The target is an EthD domain-containing protein from Hypocreomycetidae: MGTITTTALYPRTEGKKFDIDYYIGRHLPLAEKIWGPLGMKDWSVVAFKDDKAGNKPLYRYKVVSRWTSIDAIKKATTTAEGKAVLDDAVNYTDEVPIVLVGEENWSKSVDLARD

The starting binder is an antibody Fv with a heavy chain (HC) and a light chain (LC): VH: DVQLQESGPSLVKPSQTLSLTCSVTGDIKSFFWISWIRKFPGNRLEYMGYVSNSGRPHYNPSLKSRISITRDTSKNQYYLDLNSVTTEDTATYYCANDNFEYWGQGTLVTVSA VL: DIVLTQSPATLSVTPGNSVSLSCRASQSVVNLLHWYQQKSHESPRLLIKYANELDSGIPSRFSGSGSGTDFTLSINSVETEDFGMYFCQQLFAYPDTFGGGTKLEIK

Modelled complex:
């Protein structure tokens, strides 16, 4: 019953790069047009900040997408049409992301307006 | 609304470097980069490349050894350098934003001895 | 690189009639194809995004259709300001490539 998600974590590896401008401006529009009809409902990108001591995070970004089903993810990543989104990665990064598939079974919004 | 304008010399000699500037005004926060595109005599269009905000270049492989695209964020200007030009580089040169909604008016560069 | 072939090279039409312009890709570009108009001494003007999405401010007589390898730009009831060059562009695979263009001229 919970929402199906994918989470991609892009490591911060010495000597490797990530072009966030290409990712947001070209890659994600490509993903919307190809993976949207195949079941991707939305996406979000988190840029990680340094810790309080100024240390760099182990990951540069995480990208979370919500999907209609696990089968939709399989179709999107295995068909020739859907795989084109994965093939575009050479244009924005030489990092290999960690990709996790999950189910959001517990969530709540907390209203803090009384403060 | 974004306004783009190309500027630079209209005549360049063979073997020299073609250098152009794209000046950007208006809502400069509405796009991620500026691309360079050229149109040859006979109406063939060629995407040349762009440079990202991090300074990473993205060039058409056909031009890789000869092209350099840079920017000056304090001036909102983007620069195209094309080295070792020949008469085959004669074209109208355009800059455009990342989604191609806005184009400069174009500048004709003739490469001639 | 993906080759885009536009046909016909030239199309003569009397104002008021309707026309269709073809763009064929050497491999599937899904729906990642844009259409542009370019008049003499002007820069390209984006008309259609992603095969069939009309760009803001473009007259509704323009429309696009197709997917995969075969795409069509249609102009219903051509007006005199519509004469000029029309180009398709694929955004599926970097670097972007353009078609050779179709010249729309008065009959």
């Amino acid at each position: 019953m919970g929402t199906i998600t994918t989470t991609a974590l892009y490591p911060r590896t010495e000597g490797k790069k990530f072009d966030i401008d290409y990712y947001i401006g070209r890659h994600l529009p490509l993903a919307e047009k190809i993976w949207g009809p195949l079941g991707m409902k939305d996406w979000s990108v988190v840029a990680f900040k340094d810790d309080k001591a100024g240390n760099k995070p182990l990951y540069r970004y995480k990208v979370v997408s919500r999907w209609t089903s696990i089968d939709a993810i399989k179709k999107a990543t295995t068909t020739a049409e859907g795989k084109a989104v994965l093939d575009d990665a050479v244009n924005y990064t030489d990092e290999v992301p960690i990709v996790l598939v999950g189910e959001e079974n517990w969530s709540k919004s907390v209203d803090l307006a009384r403060d | 609304d974004v306004q783009l304008q190309e500027s630079g010399p209209s005549l360049v000699k063979p073997s020299q470097t073609l250098s152009l500037t794209c000046s950007v005004t208006g809502d400069i926060k509405s796009f991620f980069w500026i691309s360079w595109i050229r149109k040859f005599p006979g109406n063939r269009l060629e995407y040349m490349g762009y440079v990202s905000n991090s300074g990473r270049p993205h060039y058409n492989p056909s031009l890789k050894s000869r092209i350099s695209i840079t920017r000056d964020t304090s001036k909102n200007q983007y620069y195209l350098d094309l080295n070792s030009v020949t008469t085959e580089d004669t074209a109208t040169y355009y800059c455009a934003n990342d989604n191609f909604e806005y184009w400069g008016q174009g500048t004709l560069v003739t490469v001639s001895a | 690189d993906i080759v885009l072939t536009q046909s016909p090279a030239t199309l003569s039409v009397t104002p008021g009639n309707s026309v269709s312009l073809s763009c064929r890709a050497s491999q599937s570009v899904v729906n990642l194809l844009h259409w542009y108009q370019q008049k003499s001494h002007e820069s390209p003007r984006l008309l259609i995004k992603y095969a069939n999405e009309l760009d803001s401010g473009i007259p509704s007589r323009f429309s696009g259709s197709g997917s995969g390898t075969d795409f069509t730009l249609s102009i219903n009831s051509v007006e005199t300001e519509d004469f000029g060059m029309y180009f398709c562009q694929q955004l599926f695979a970097y670097p972007d490539t353009f078609g050779g263009g179709t010249k729309l001229e008065i009959k």

Numbering is sequential along each chain, and residues without an HC or LC label belong to the target. The site is mostly helical. It runs from Phe18 and Asp19, in a loop, through to Ile34, and also takes in Glu81, Ala84 and Asn91.

At the start, HC loops CDR-H1 and CDR-H2 cover the stretch from Asp19 to Arg26. The LC lies against Leu30, Lys33, Ile34 and the later residues, and makes two salt bridges: LC Asp96 to Arg26 and LC Glu53 to Lys33. All structures and binding effects here come from computation rather than experiment.

## Variant 1: HC W33Y

HC Trp33, in CDR-H1, rests against Asp21, Tyr22, Gly25 and Arg26. Replacing it with tyrosine keeps an aromatic side chain but shrinks it from two rings to one.

Predicted affinity is lower, and the starting design remains the baseline. The variant has no reliably modelled pose, so its contacts are unknown. A single ring may cover this patch less well than the broad indole.

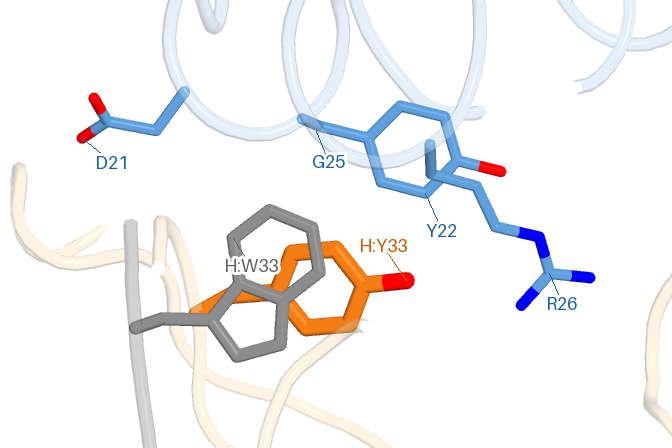
HC W33Y, with the old side chain in gray, the new one in orange, and target residues Asp21, Tyr22, Gly25 and Arg26 in blue. The close-ups each come from a single predicted structure, whose polar contacts are dashed; some don't hold up in repeat predictions, and the text doesn't count them.

## Variant 2: HC H58V

In CDR-H2, HC His58 touches Asp19 and forms a hydrogen bond with it. The replacement is valine, which is small, branched and nonpolar.

The change is predicted to impair binding and is dropped. The variant cannot be placed on the target with confidence, but a valine side chain cannot make hydrogen bonds, so losing a polar contact is a plausible cause.

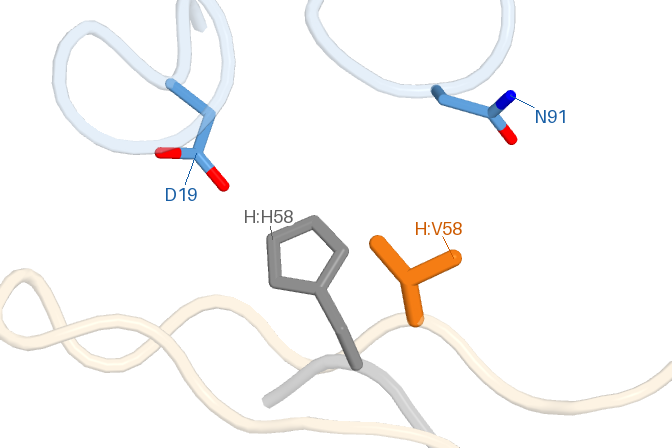
HC H58V beside target residues Asp19 and Asn91.

## Variant 3: HC S52E

HC Ser52, also in CDR-H2, sits against Asp21. Glutamate makes the side chain longer and gives it a negative charge.

Predicted affinity falls, so serine stays. There is no trustworthy pose to inspect. An extra carboxylate near Asp19 and Asp21 would probably be repelled, and the larger side chain may also lack room.

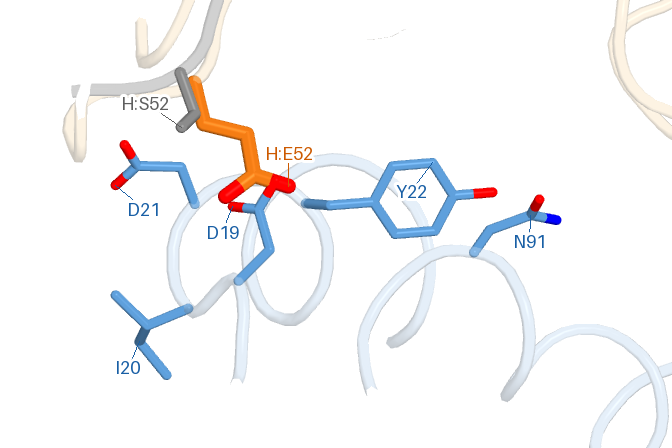
HC S52E laid onto the baseline pose, with target residues Asp19, Ile20, Asp21, Tyr22 and Asn91.

## Variant 4: HC S54R

Two positions along the same loop, HC Ser54 only grazes Asp21. This variant puts a long, positively charged arginine there.

Predicted affinity is higher, and HC S54R joins the baseline. The arginine lies against Ile20 and Asp21, making both a salt bridge and a backbone hydrogen bond with Asp21. Its neighbours adjust: HC Ser52 gains a hydrogen bond to Asp21 and HC His58 meets Tyr22, while HC Trp33 loses its Tyr22 contact and HC Asn53 gives up its packing and backbone hydrogen bond with Asp21. Arginine probably suits this spot because its charged tip can pair with the acid while its long stem adds contact area.

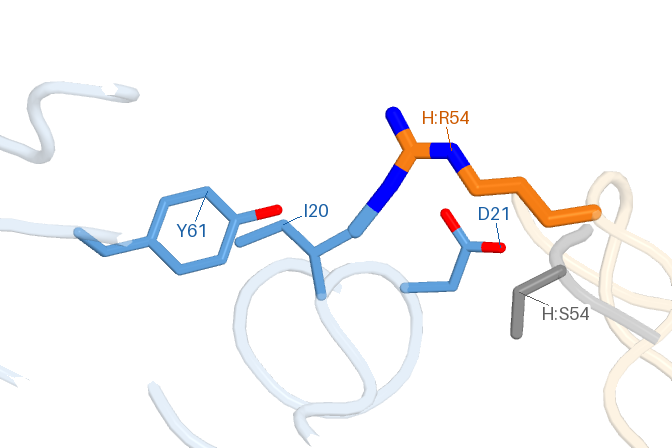
HC S54R with target residues Ile20, Asp21 and Tyr61.

## Variant 5: HC W33Y on the new baseline

With HC Arg54 in place, HC Trp33 contacts Gly25 and Arg26. The tyrosine replacement is now made in this setting.

It is predicted to impair binding severely, and tryptophan is retained. No dependable pose emerges. Tyrosine has now fared poorly in two backgrounds, which suggests that the size or shape of the indole matters even when it touches less of the target.

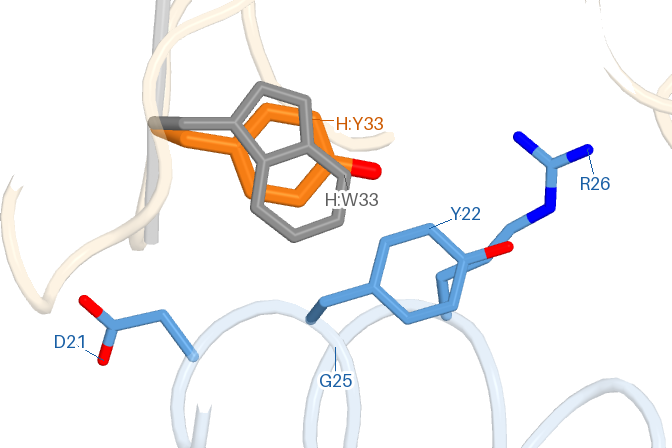
HC W33Y superimposed on the baseline pose, near target residues Asp21, Tyr22, Gly25 and Arg26.

## Variant 6: HC F32Y and LC S28G

HC Phe32, in CDR-H1, lies against Ile24 and Gly25, and tyrosine adds a hydroxyl to its ring. At the same time LC Ser28, a CDR-L1 residue in marginal contact with Glu81, becomes glycine.

The pair has lower predicted affinity, and neither replacement is kept. Neither new residue holds a stable contact with the target. The hydroxyl may fit poorly against a nonpolar patch, and glycine may loosen CDR-L1, but the two effects cannot be separated.

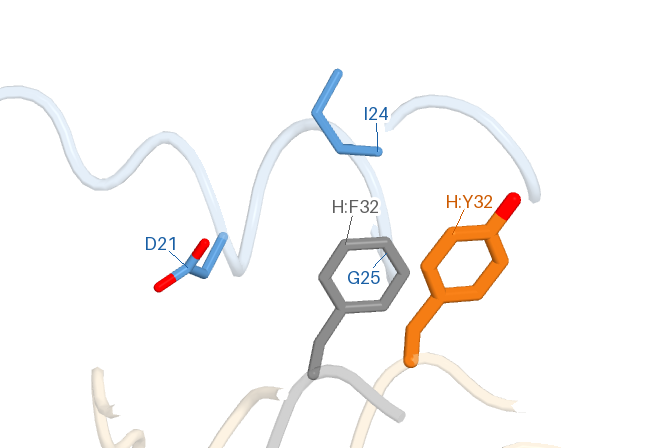
HC F32Y next to target residues Asp21, Ile24 and Gly25.

## Variant 7: LC F92Y

LC Phe92, in CDR-L3, covers the hydrophobic side chains of Ile34 and Ala84. Here it is replaced with tyrosine.

Predicted affinity drops, leaving the baseline as it is. Tyrosine touches the same residues, so the contacts alone do not explain the loss. One possibility is that its hydroxyl is partly shielded from water without finding a hydrogen-bond partner.

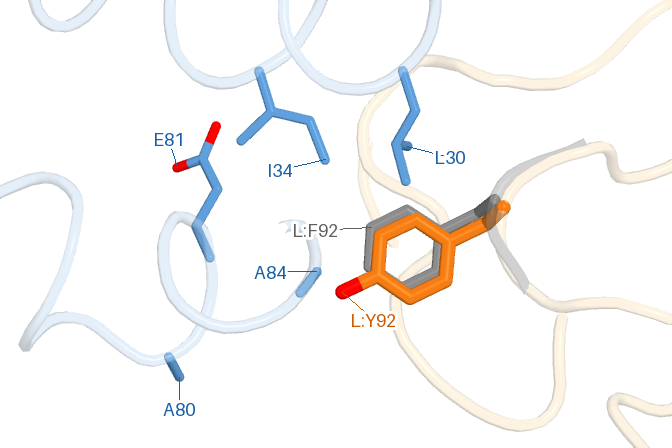
LC F92Y among target residues Leu30, Ile34, Ala80, Glu81 and Ala84.

## Variant 8: HC N53Y

HC Asn53 sits between HC Ser52 and HC Arg54 and now makes only a glancing contact with Asp21. Tyrosine puts a bulky ring at this point in CDR-H2.

Predicted affinity is much lower, and the variant is set aside. Its pose is too uncertain to interpret. The ring might crowd the loop and disturb the neighbours that hold Asp21.

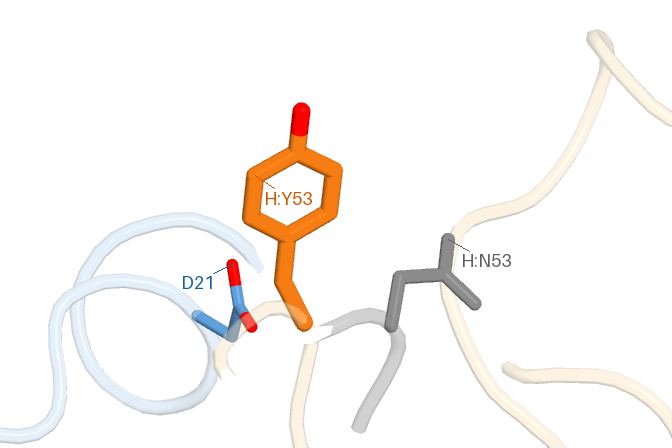
HC N53Y overlaid on the baseline pose, with target residue Asp21.

## Variant 9: LC Y50H and LC Y94W

LC Tyr50, in CDR-L2, lies along Lys33 and becomes the smaller histidine. LC Tyr94, in CDR-L3, touches Asn91 and becomes the larger tryptophan.

Together they are predicted to impair binding greatly, so both tyrosines stay. The complex cannot be modelled with confidence. Histidine may offer the lysine less surface, or tryptophan may be too large for its space, and either replacement could account for the loss.

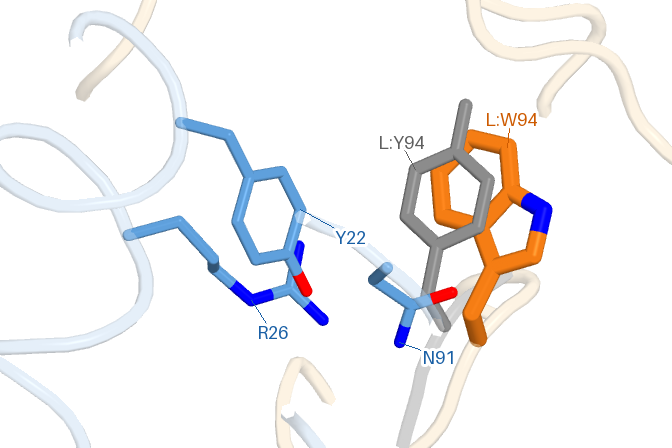
LC Y94W laid onto the baseline pose, with target residues Tyr22, Arg26 and Asn91.

## Variant 10: LC A93K

LC Ala93 lies between the two aromatic residues of CDR-L3 and just brushes Arg26. Lysine adds length and a positive charge.

This replacement is predicted to improve binding and is carried forward alongside HC S54R. The lysine also only brushes Arg26, so no new contact accounts for the gain. A longer-range electrostatic effect or an influence on the loop's shape is possible.

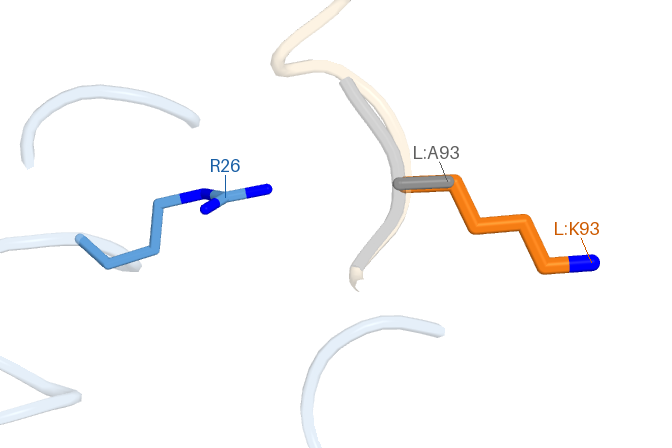
LC A93K near target residue Arg26.

## Variant 11: LC Y94L

In the current baseline, LC Tyr94 contacts Tyr22, Arg26 and Asn91. Leucine keeps hydrophobic bulk there without the ring or the hydroxyl.

Predicted affinity is essentially unchanged, and the baseline keeps tyrosine. Leucine reaches the same target residues, which suggests that an aromatic ring is not essential here. Elsewhere, HC Asn53 gains a backbone hydrogen bond to Asp21, while HC Ser52 loses its hydrogen bond to that residue and HC Tyr50 loses contact with Tyr22.

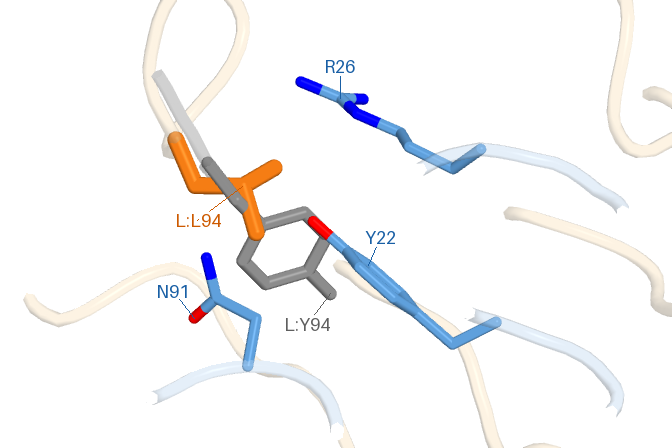
LC Y94L with target residues Tyr22, Arg26 and Asn91.

## Variant 12: LC K93D

LC Lys93 has only a faint contact with Arg26. Aspartate shortens the side chain and reverses its charge.

Predicted affinity falls sharply, so lysine remains. Aspartate might seem a natural partner for Arg26, yet it makes the same faint contact and no salt bridge. With lysine ahead of alanine and far ahead of aspartate, the position appears to prefer positive charge, perhaps because of the wider electrostatic surroundings, which include LC Asp96 in the same loop.

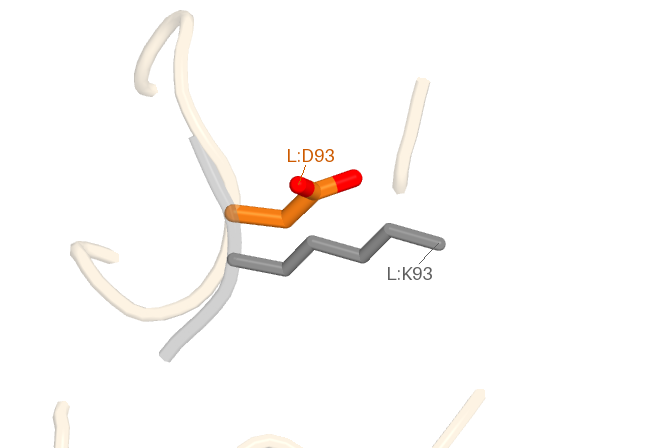
LC K93D, with no target residue close enough to be drawn.

## Variant 13: HC N53K and HC R56F

Two CDR-H2 residues change together. HC Asn53, at the fringe of Asp21, becomes lysine, and HC Arg56, which lies against Asp19, becomes phenylalanine.

Predicted affinity rises, and both replacements enter the baseline. HC Phe56 keeps the Asp19 contact and also reaches Phe18, while HC Lys53 still hardly touches Asp21. In addition, HC Phe32 picks up Asp21 and HC His58 forms a hydrogen bond with Asn91.

The new ring may supply useful nonpolar packing, while the lysine preserves the loop's net charge near the target's aspartates. Neither replacement is tested alone, so the gain belongs to the pair.

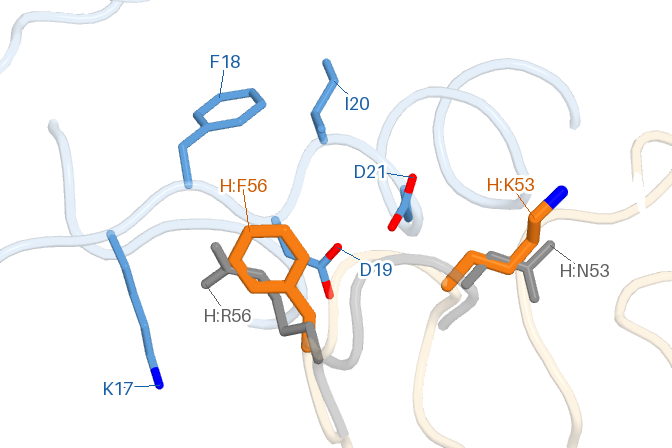
HC N53K and HC R56F with target residues Lys17, Phe18, Asp19, Ile20 and Asp21.

## Variant 14: HC F32Y and HC D98Q

HC Phe32, now touching Asp21, Ile24 and Gly25, is replaced with tyrosine. HC Asp98, a CDR-H3 residue with no lasting target contact, becomes glutamine.

The combination is predicted to impair binding and is not adopted. HC Tyr32 keeps Ile24 and Gly25 but loses Asp21, and HC Gln98 does not engage the target. HC Lys53 gains packing and a backbone hydrogen bond with Asp21, but HC Phe56 loses Phe18 and HC His58 loses its bond to Asn91. Both variants containing HC F32Y have lower predicted affinity, which casts suspicion on the hydroxyl, although each also carries a second replacement.

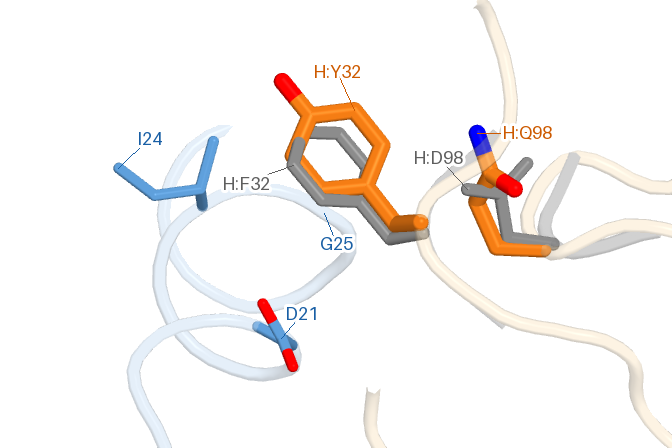
HC F32Y and HC D98Q, shown with target residues Asp21, Ile24 and Gly25.

## Variant 15: LC V30I

LC Val30, in CDR-L1, nestles against Ile34 and Glu81. Isoleucine extends it by a single carbon.

Predicted affinity is lower, so valine is kept. Isoleucine touches the same residues, but the hydrogen bonds from LC Ser28 to Glu81 and from HC His58 to Asn91 disappear. The extra bulk may shift the binder enough to disturb contacts in both chains.

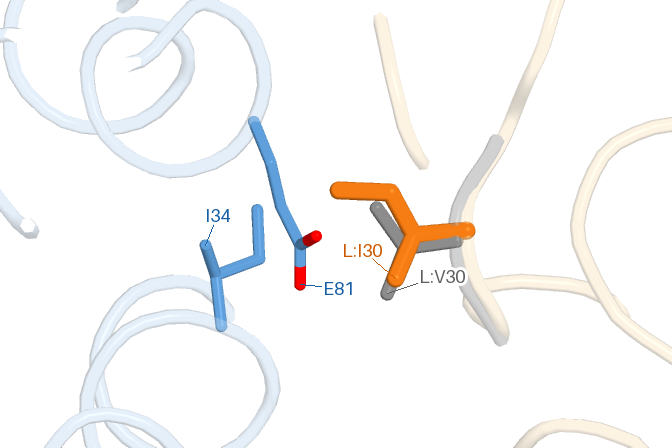
LC V30I beside target residues Ile34 and Glu81.

## The best design

The best design overall is variant 13: VH: DVQLQESGPSLVKPSQTLSLTCSVTGDIKSFFWISWIRKFPGNRLEYMGYVSKRGFPHYNPSLKSRISITRDTSKNQYYLDLNSVTTEDTATYYCANDNFEYWGQGTLVTVSA VL: DIVLTQSPATLSVTPGNSVSLSCRASQSVVNLLHWYQQKSHESPRLLIKYANELDSGIPSRFSGSGSGTDFTLSINSVETEDFGMYFCQQLFKYPDTFGGGTKLEIK

It carries HC N53K, HC S54R, HC R56F and LC A93K. Its predicted affinity is much higher than that of the starting design, and its interface is modelled with confidence.

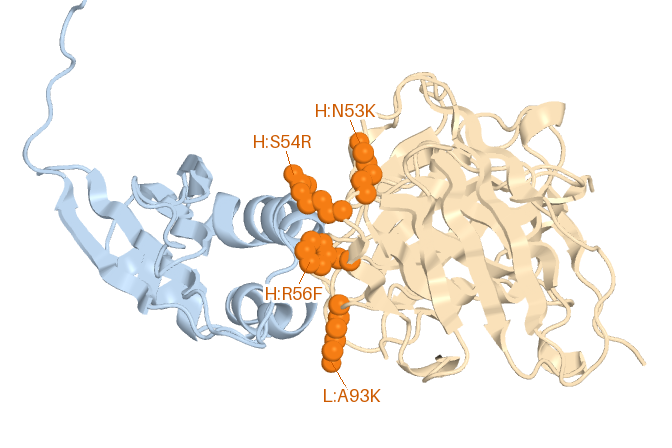
The whole final complex, with the target in pale blue, the binder in pale orange and the side chains that differ from the start as orange spheres.

## What this target wants

Around Asp19 and Asp21, the predictions favor positive charge and hydrogen-bond donors in CDR-H2. HC Arg54 and the small HC Ser52 hold Asp21, HC Tyr50 bonds to Asp19, and nearby HC His58 bonds to Asn91. HC Phe56, which reaches Phe18, is favored in combination with HC Lys53.

Along the helices, the predictions favor closely fitting nonpolar side chains: HC Phe32 and HC Trp33 around Gly25, and LC Val30, LC Leu32 and LC Phe92 around Ile34. LC position 94 accepts tyrosine or leucine, and LC position 93 does best with lysine despite little direct contact. The salt bridges from LC Asp96 to Arg26 and LC Glu53 to Lys33 appear in both the starting and final models, though no variant tests them.

The predictions argue against acidic residues at HC 52 or LC 93, tyrosine at HC 33, HC 53 or LC 92, valine at HC 58 and isoleucine at LC 30. HC F32Y and the combination of LC Y50H with LC Y94W also look unfavorable, on the evidence of paired replacements only. On this surface, even an added hydroxyl or one extra carbon can lower predicted affinity.